A glutamate on a strand of peptide deformylase places a negative charge beside a patch of valine and isoleucine side chains, and this mixed surface is the site for the nanobody discussed here. All structures and binding effects described below are computed predictions, and none has been measured at the bench.

Target sequence: MAKLSILLYPSPVIRKKSVSVTSINGELQRFIDDMVETMYAAPGMGLAAPQVGALKRVIVLDPSDDRTSHRPMALINPVLVAGEGQIVDEEGCLCIPDLNEPVSRFKQVVVKAYDRNEKEIILEGADLLARILQHEIDHLDGILFIDRLSTAKRLLLKRRLKKAAKQGD

Starting nanobody: EVQLVESGGGLVQPGGSLTLSCAASGFDFSVYLMAWYRQAPGKKRELVAGVASTGLEFYMDSVKGRFTISRDNAKNSVYLQMNSLRAEDTAVYYCAAPGKLRTGPQYWGQGTLVTVSS

Predicted structure:
């Protein structure tokens, strides 16, 4: 198992659409294990394959209250089939360090996916789980949480990130 | 023991309607997502529609606008109202409870046959 490098905004790879997985083989299983290790080491509650440079429709997550229990899930080809309600709460992203902003998401979602054992599953999630699912599925479409902020907030953020890039010299 | 018992299947002409029922027992029905699947001859079992524990409904594109799913937590039952039936809707229909926080289907009914034929 290996820790994978997490790509940082504005890397063009994290803006690309990921492709569907057609074979759940031993190579994919090892990649999923590496993603899980990377998620915990970061640390994060979720990770999408494009964040580590792989344009595959694979996400891993662990929304558990107690990070010591380590109960990760892997979802392959996940699709948001329904969403309802609205909740605003803080989000951050491993690709954009030191930034947290309130983001509006569906309060409840239903996701269809395959698990790593090739079994089709349907998962309903609320609150934190719903937020993680929506956040990670967005990554598979090249969508970052900053894209879901108001226009005014996006403009302020753009200036802040530009200023930080100059100072990082 | 968990049981899911489907009923209401039968023979119906194209354009007709049918209501499927699923009676659940042996688990806390009110906190589970419930779904209908179907399997046509020679095809894989496919998701048709579902209803979350909160009442949020979802439908696959092939049945959207024609089928309506509902649940009655007092009767531990889920229903599928099928309207404007087509020959391609012919299948064995299964009630399922995929589990709240787990991957994969956990409970399945025995199925009820729906045949759409003139």
């Amino acid at each position: 198992m290996a820790k994978l490098s997490i790509l940082l905004y504005p890397s063009p790879v994290i803006r690309k659409k990921s492709v569907s997985v057609t074979s759940i083989n031993g190579e994919l299983q090892r990649f999923i294990d590496d993603m899980v290790e990377t998620m915990y080491a970061a640390p994060g509650m979720g990770l999408a394959a494009p964040q580590v440079g792989a344009l595959k429709r694979v996400i891993v997550l662990d929304p558990s209250d107690d990070r010591t229990s380590h109960r990760p899930m892997a979802l392959i080809n996940p699709v948001l089939v329904a969403g309802e309600g609205q909740i605003v709460d803080e989000e951050g992203c491993l690709c954009i360090p030191d930034l947290n902003e309130p983001v509006s998401r569906f309060k409840q979602v239903v996701v269809k996916a395959y698990d790593r054992n090739e079994k089709e599953i349907i998962l309903e999630g609320a609150d934190l789980l719903a937020r993680i699912l929506q956040h990670e599925i967005d990554h598979l479409d090249g969508i970052l949480f900053i894209d879901r902020l108001s226009t005014a907030k996006r403009l302020l953020l753009k200036r802040r990130l530009k200023k930080a890039a100059k100072q990082g010299d | 023991e968990v049981q899911l018992v489907e009923s209401g299947g039968g023979l119906v002409q194209p354009g007709g309607s049918l209501t499927l029922s699923c009676a659940a027992s042996g688990f806390d029905f009110s906190v589970y997502l419930m779904a209908w699947y179907r399997q046509a001859p020679g095809k894989k079992r496919e998701l048709v529609a579902g209803v979350a524990s909160t009442g949020l409904e979802f439908y696959m594109d092939s049945v959207k606008g024609r089928f309506t799913i509902s649940r009655d937590n007092a009767k531990n039952s889920v229903y599928l109202q099928m309207n404007s039936l087509r020959a391609e809707d012919t299948a064995v229909y299964y009630c399922a409870a995929p589990g709240k926080l787990r991957t994969g289907p956990q409970y399945w009914g025995q199925g009820t046959l729906v045949t759409v034929s003139s």

Numbering runs sequentially along each chain and follows no antibody scheme. At the start, binder S53 in CDR2 hydrogen bonds to both the backbone and side chain of that glutamate, target E124. Binder T54 hydrogen bonds to target Q108, and binder L56 lies against target A82, G83 and E84. Binder L33, L47 and F58 together cover the target's hydrophobic V81, V110 and I122. Each mutant is made from the best nanobody so far, the incumbent, and compared with it.

What follows from Y to K at position 32 in CDR1 and G to I at position 99 in CDR3? Computed binding goes down. Binder Y32 has no stable contact, and the lysine only grazes target E124, forming no salt bridge. The isoleucine loses the glycine's faint contact with target I122. These small changes do little to explain the decline.

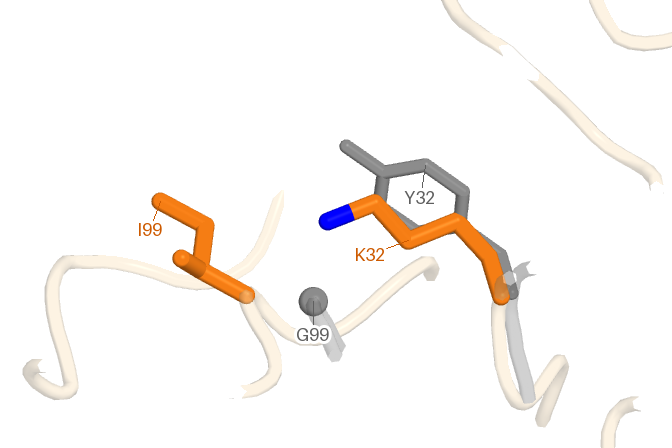
Y to K at position 32 and G to I at position 99, with old side chains gray and new ones orange; target residues, blue in close-ups, are too distant to appear here. The close-ups each come from a single predicted structure, whose polar contacts are dashed; some don't hold up in repeat predictions, and the text doesn't count them.

How does the nanobody fare with D to T at position 28 in CDR1 and F to V at position 58 in CDR2? The pair is predicted to impair binding greatly. Binder F58 rests on target V81, V110 and I122, whereas the mutant cannot be placed reliably. Since binder D28 has no steady contact, losing the ring is the likelier cause.

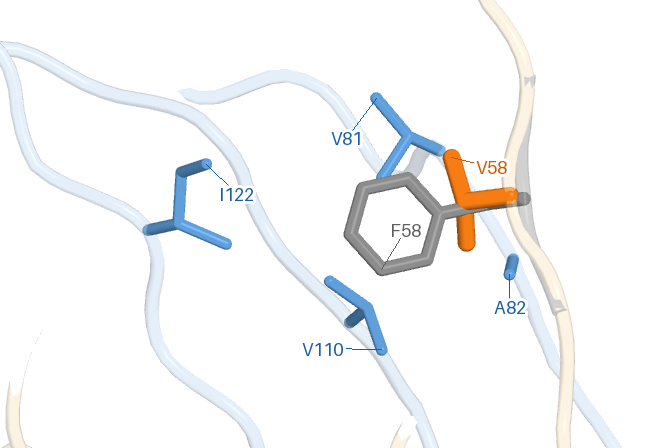
F to V at position 58, overlaid on the incumbent's pose beside target V81, A82, V110 and I122.

What about T to R at position 54 in CDR2, with T to P at position 103 in CDR3? Computed binding goes up, and this mutant becomes the incumbent. The arginine gives up the threonine's hydrogen bond to target Q108 but still lies against it. Binder T103 only brushes target I121, while the proline settles on target M73. A nonpolar ring suits methionine and may stiffen the loop, though neither substitution is tested alone.

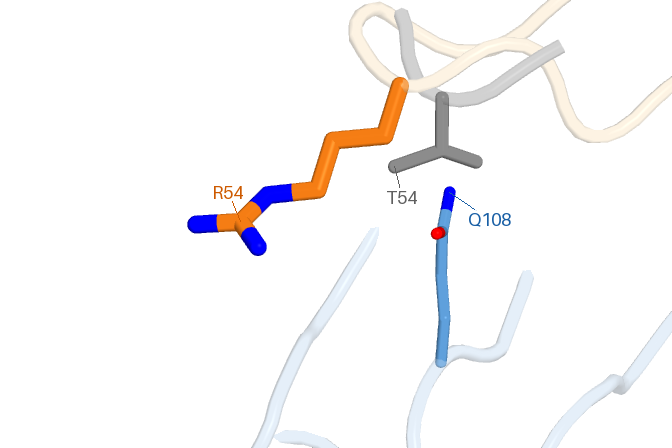
T to R at position 54, beside target Q108.

How does binding respond to F to L at position 58 and L to N at position 101 in CDR3? It is predicted to fall steeply, and no dependable pose emerges. In the incumbent, binder F58 covers the hydrophobic patch and binder L101 meets L129 on a target helix. Removing the aromatic ring or making the leucine polar could each weaken a nonpolar contact.

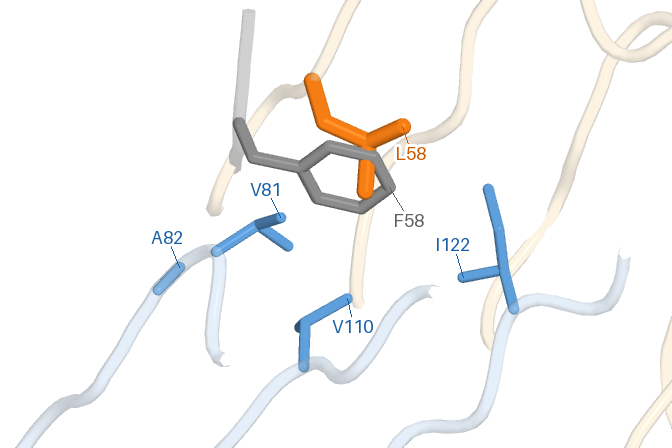
F to L at position 58, with target V81, A82, V110 and I122.

What comes of S to A at position 53 and R to Y at position 54? Computed binding drops sharply. Alanine keeps the hydrogen bond to the backbone of target E124 but has no hydroxyl for its side chain. Tyrosine retains the arginine's contact with target Q108 and also leans on E124. The missing hydrogen bond is a plausible cause, although the bulky ring may contribute.

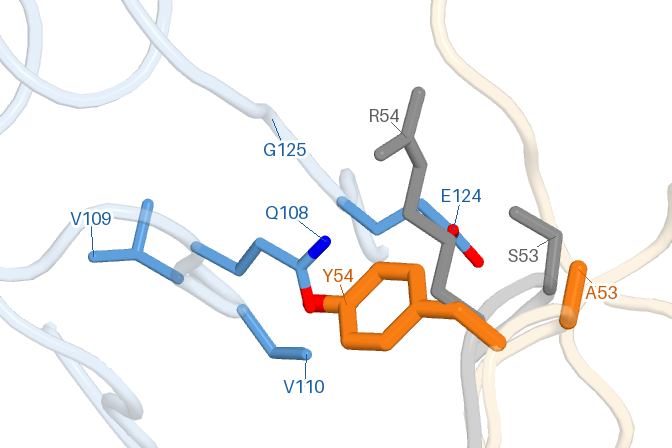
S to A at position 53 and R to Y at position 54, near target Q108, V110 and E124.

What if CDR3 takes P to R at position 103 and G to R at position 104? These substitutions are predicted to impair binding. The proline's contact with target M73 disappears, and neither arginine finds a lasting partner. Binder G104 has no steady contact to lose here, but replacing a glycine may restrict the shapes the loop can take.

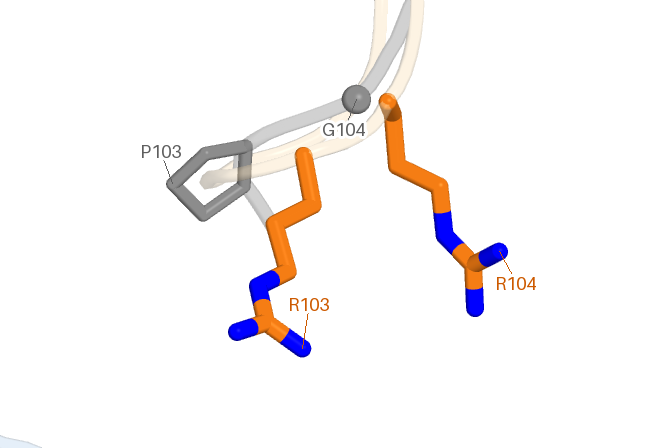
P to R at position 103 and G to R at position 104, with the old binder overlaid on the new pose and no target residue in range.

Which way do P to V at position 98 and K to A at position 100, both in CDR3, move binding? They are predicted to improve it, and the mutant takes over as incumbent. Valine touches target I122 more lightly than proline does, and alanine drops the lysine's glancing contacts with target I122 and L123. Elsewhere, binder framework residue Y37 gains a hydrogen bond to target E120. The benefit may therefore be indirect, arising from how the nanobody sits.

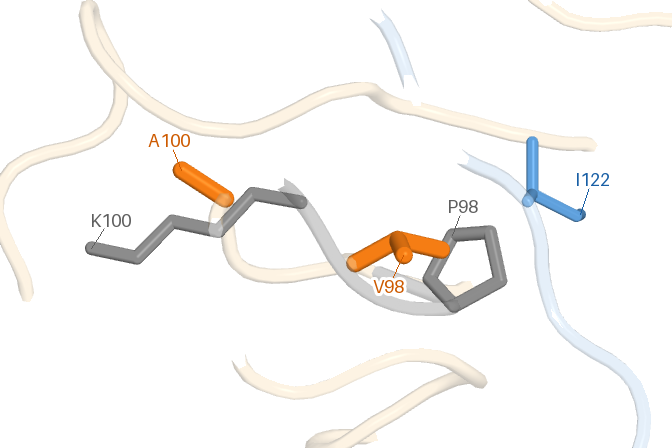
P to V at position 98 and K to A at position 100, with target I122.

What is the effect of A to R at position 52 and S to Y at position 53 in CDR2? Computed binding goes far down. Both original residues sit against target E124, the alanine by packing and the serine by hydrogen bonds. The mutant has no trustworthy pose, perhaps because two large side chains crowd this spot.

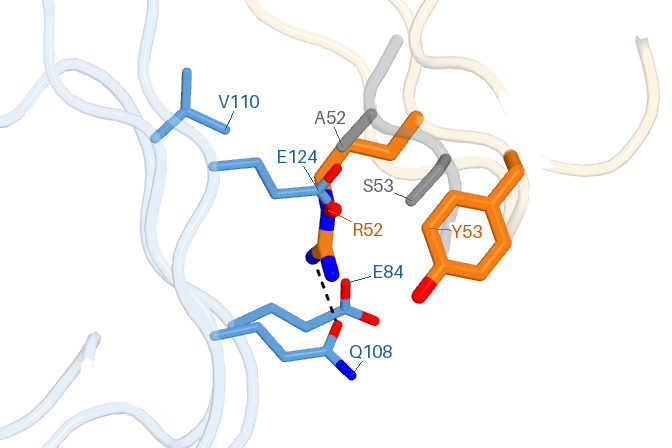
A to R at position 52 and S to Y at position 53, near target E84, Q108, V110 and E124.

How does S to A at position 53 fare alongside L to Y at position 56? Predicted binding suffers heavily, and the nanobody's placement becomes uncertain. Alanine again removes the hydroxyl that bonds to target E124. The incumbent's L56 nestles between target A82 to E84 and Q108 to V110, where a larger, more polar tyrosine may fit poorly.

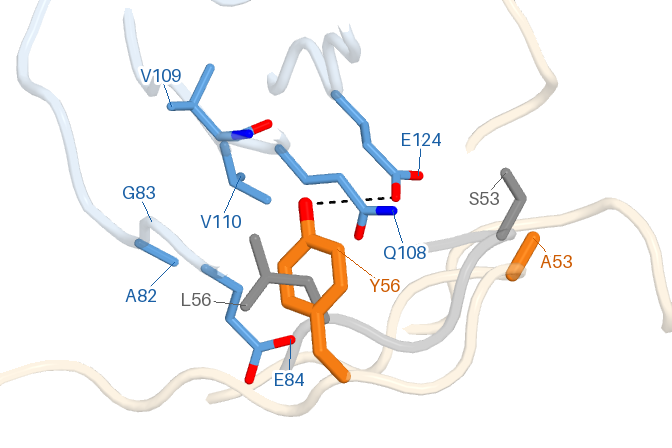
S to A at position 53 and L to Y at position 56, with target A82 to E84, Q108 to V110 and E124.

What happens with S to R at position 53 and E to M at position 57 in CDR2? Computed binding declines. Arginine keeps the backbone hydrogen bond to target E124 and replaces the serine's side-chain bond with a salt bridge. Binder position 57 only skims target A82 before and after. An ion pair from a long, flexible side chain may be worth less here than a compact hydrogen bond, though the methionine could share the blame.

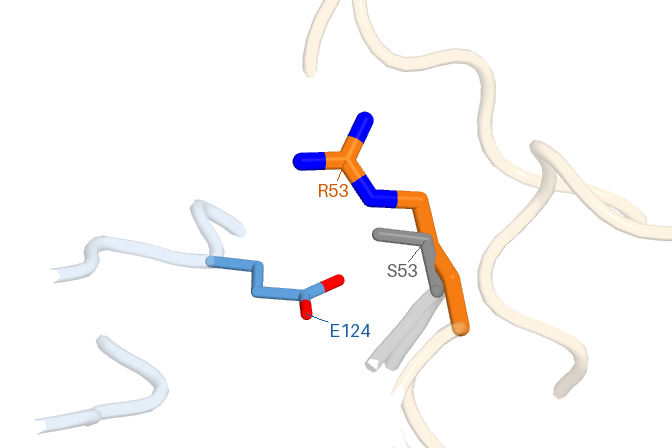
S to R at position 53, beside target E124.

Where do R to M at position 54 and L to V at position 56 lead? They bring a large loss in computed binding. Methionine lies on target Q108 as arginine does, but the shorter valine reaches only target E84, giving up the leucine's broad contact, which is probably the main cost. Binder Y37 also loses its bond to target E120, while binder G104 gains a backbone hydrogen bond with target I122.

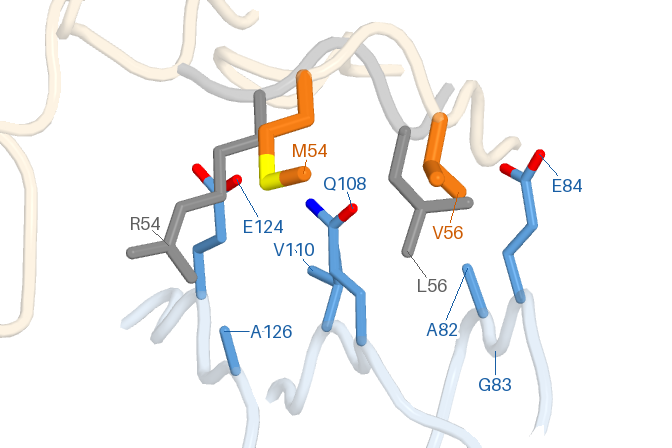
R to M at position 54 and L to V at position 56, near target A82, G83, E84, Q108 and V110.

What do S to D at position 53 and A to L at position 100 do? They are predicted to impair binding severely. Aspartate replaces the serine's hydrogen bonds with a negative charge close to target E124, which suggests repulsion. Binder A52, R54 and Y37 lose their respective contacts with target E124, Q108 and E120. Leucine reaches target E124 where alanine does not, and binder M60 and G104 engage target V81 and I122, but these gains do not compensate.

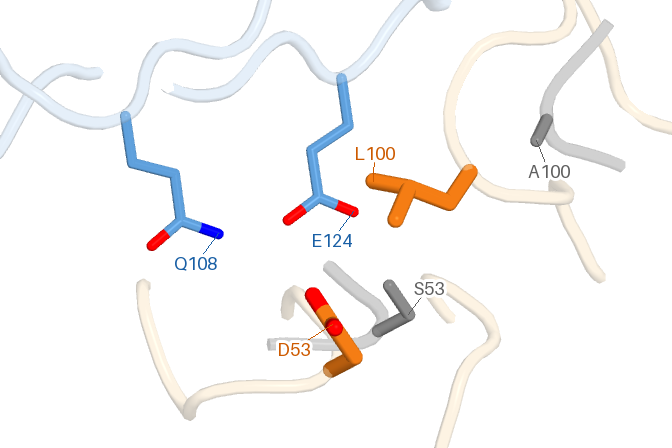
S to D at position 53 and A to L at position 100, with target Q108 and E124.

How does the mutant with F to A at position 58 and V to P at position 98 compare? Its computed binding is lower. Alanine still meets target V81 and V110 but not I122, on which the restored proline rests more fully than valine. Binder L33, L47 and M60 gain contacts with target L123, E120 and K112 respectively, while binder Y37 loses its hydrogen bond. This resettling may explain why the loss is milder than in the mutants with valine or leucine at position 58.

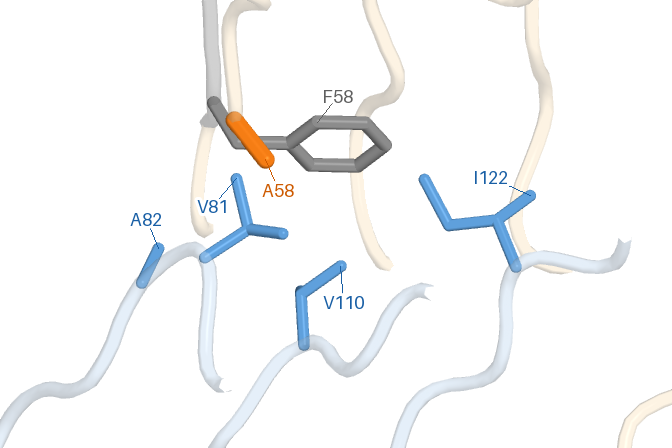
F to A at position 58, with target V81, A82, V110 and I122.

What results from R to I at position 54 and P to I at position 103? Computed binding plunges. The incumbent's R54 lies on target Q108 and its P103 on target M73 and I121, but the mutant yields no reliable pose for comparison. Hydrophobicity alone seems insufficient, and the proline's shape may matter.

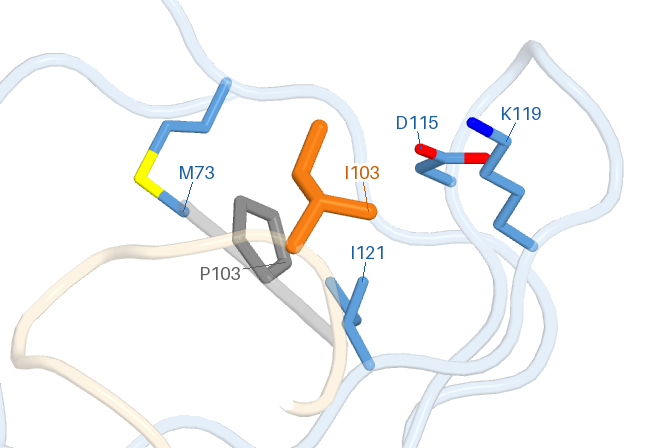
P to I at position 103, near target M73, D115, K119 and I121.

What about L to I at position 33 in CDR1 and L to F at position 56? The predicted damage to binding is large. Binder position 33 shifts from hydrophobic target I122 to charged E124, a poorer match, while phenylalanine keeps the leucine's contacts except target G83. Binder M60 and G104 pick up target V81 and I122, and binder Y37 lets go of target E120. Altered shape may be responsible, but the contacts hardly explain so great a loss.

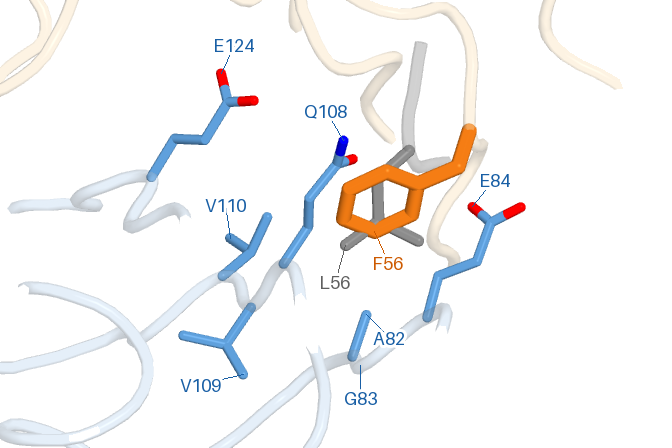
L to F at position 56, with target A82 to E84, Q108 to V110 and E124.

How do S to E at position 53 and L to I at position 101 affect the nanobody? Computed binding goes down sharply. Glutamate keeps the backbone hydrogen bond to target E124 but trades the hydroxyl's bond for a nearby like charge, probably repelling it as aspartate appears to. Isoleucine also loses the contact that the incumbent's L101 makes with target P63.

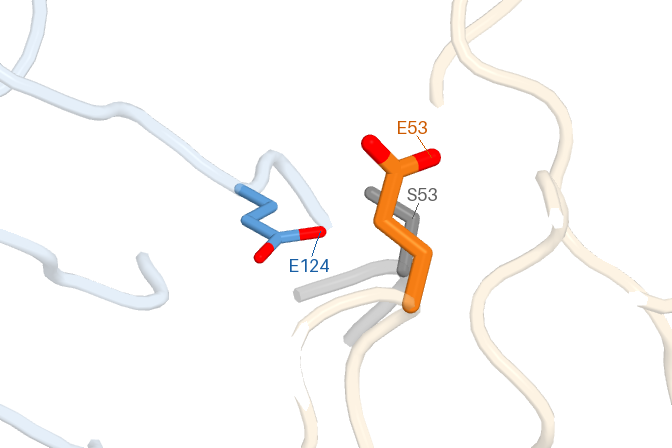
S to E at position 53, beside target E124.

What follows from V to L at position 31 in CDR1 and V to R at position 98? The pair is predicted to impair binding greatly. Binder position 31 has no stable contact in either form. Where V98 only grazes target I122, arginine lies against it, forms a salt bridge with target E120 and hydrogen bonds to that residue's backbone. These favorable-looking contacts leave the result unexplained.

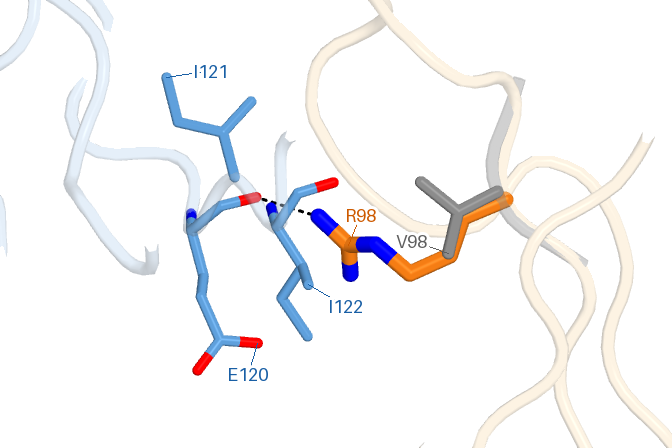
V to R at position 98, with target E120, I121 and I122.

What happens with S to T at position 53 and L to G at position 101? Computed binding goes up, making this mutant the incumbent. Threonine preserves the serine's hydrogen bonds to target E124 and adds packing, plausibly through its methyl group. Glycine gives up target P63 and pairs backbone to backbone with E124, while binder G104 does the same with target I122. The gain comes even though binder Y37 loses its bond to target E120, binder L56 leaves target V109 and V110, and binder R54 nears the like charge of target K107. Neither substitution can be credited alone.

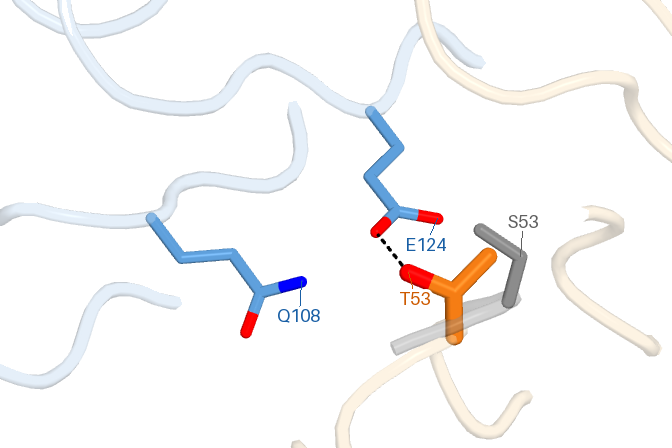
S to T at position 53, with target Q108 and E124.

This mutant is the best design overall, with a confidently modelled interface and predicted binding far above that of the start. It carries the substituted residues T53, R54, V98, A100, G101 and P103.

Final nanobody: EVQLVESGGGLVQPGGSLTLSCAASGFDFSVYLMAWYRQAPGKKRELVAGVATRGLEFYMDSVKGRFTISRDNAKNSVYLQMNSLRAEDTAVYYCAAVGAGRPGPQYWGQGTLVTVSS

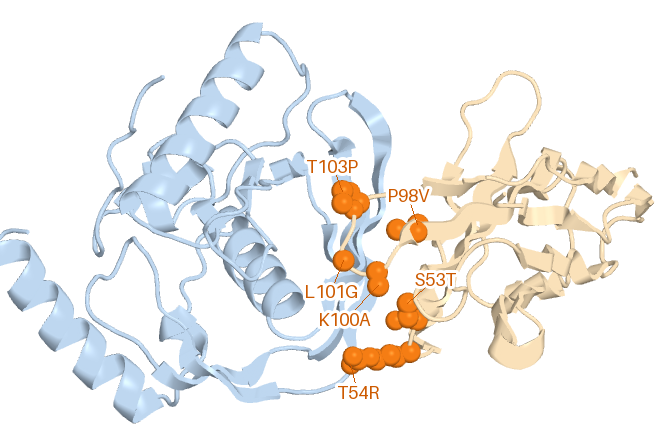
The whole final complex, with the target pale blue, the binder pale orange and side chains that differ from the start as orange spheres.

The predictions favor a binder that meets target E124 with a small hydroxyl side chain at position 53, threonine or serine, beside a small A52. They favor leucine at binder position 56 against target A82 to E84, and phenylalanine at position 58 over target V81 and V110. Binder L33, Y37, L47 and V98 complete the cover of target V110 and I122. In CDR3 they favor proline at position 103 against target M73 and I121, and glycines at positions 101 and 104 pairing with the target's backbone at E124 and I122, although the G104 bond also appears in poorer mutants and is not enough by itself.

Because the substitutions come in pairs, what to avoid is an inference: acidic, bulky or hydroxyl-free residues at binder position 53, shorter or aromatic ones at 56, and replacements for F58 or P103. Neither mutant that adds a salt bridge to a target glutamate improves computed binding, so the predictions favor close fit and compact hydrogen bonding over charge pairing at this site.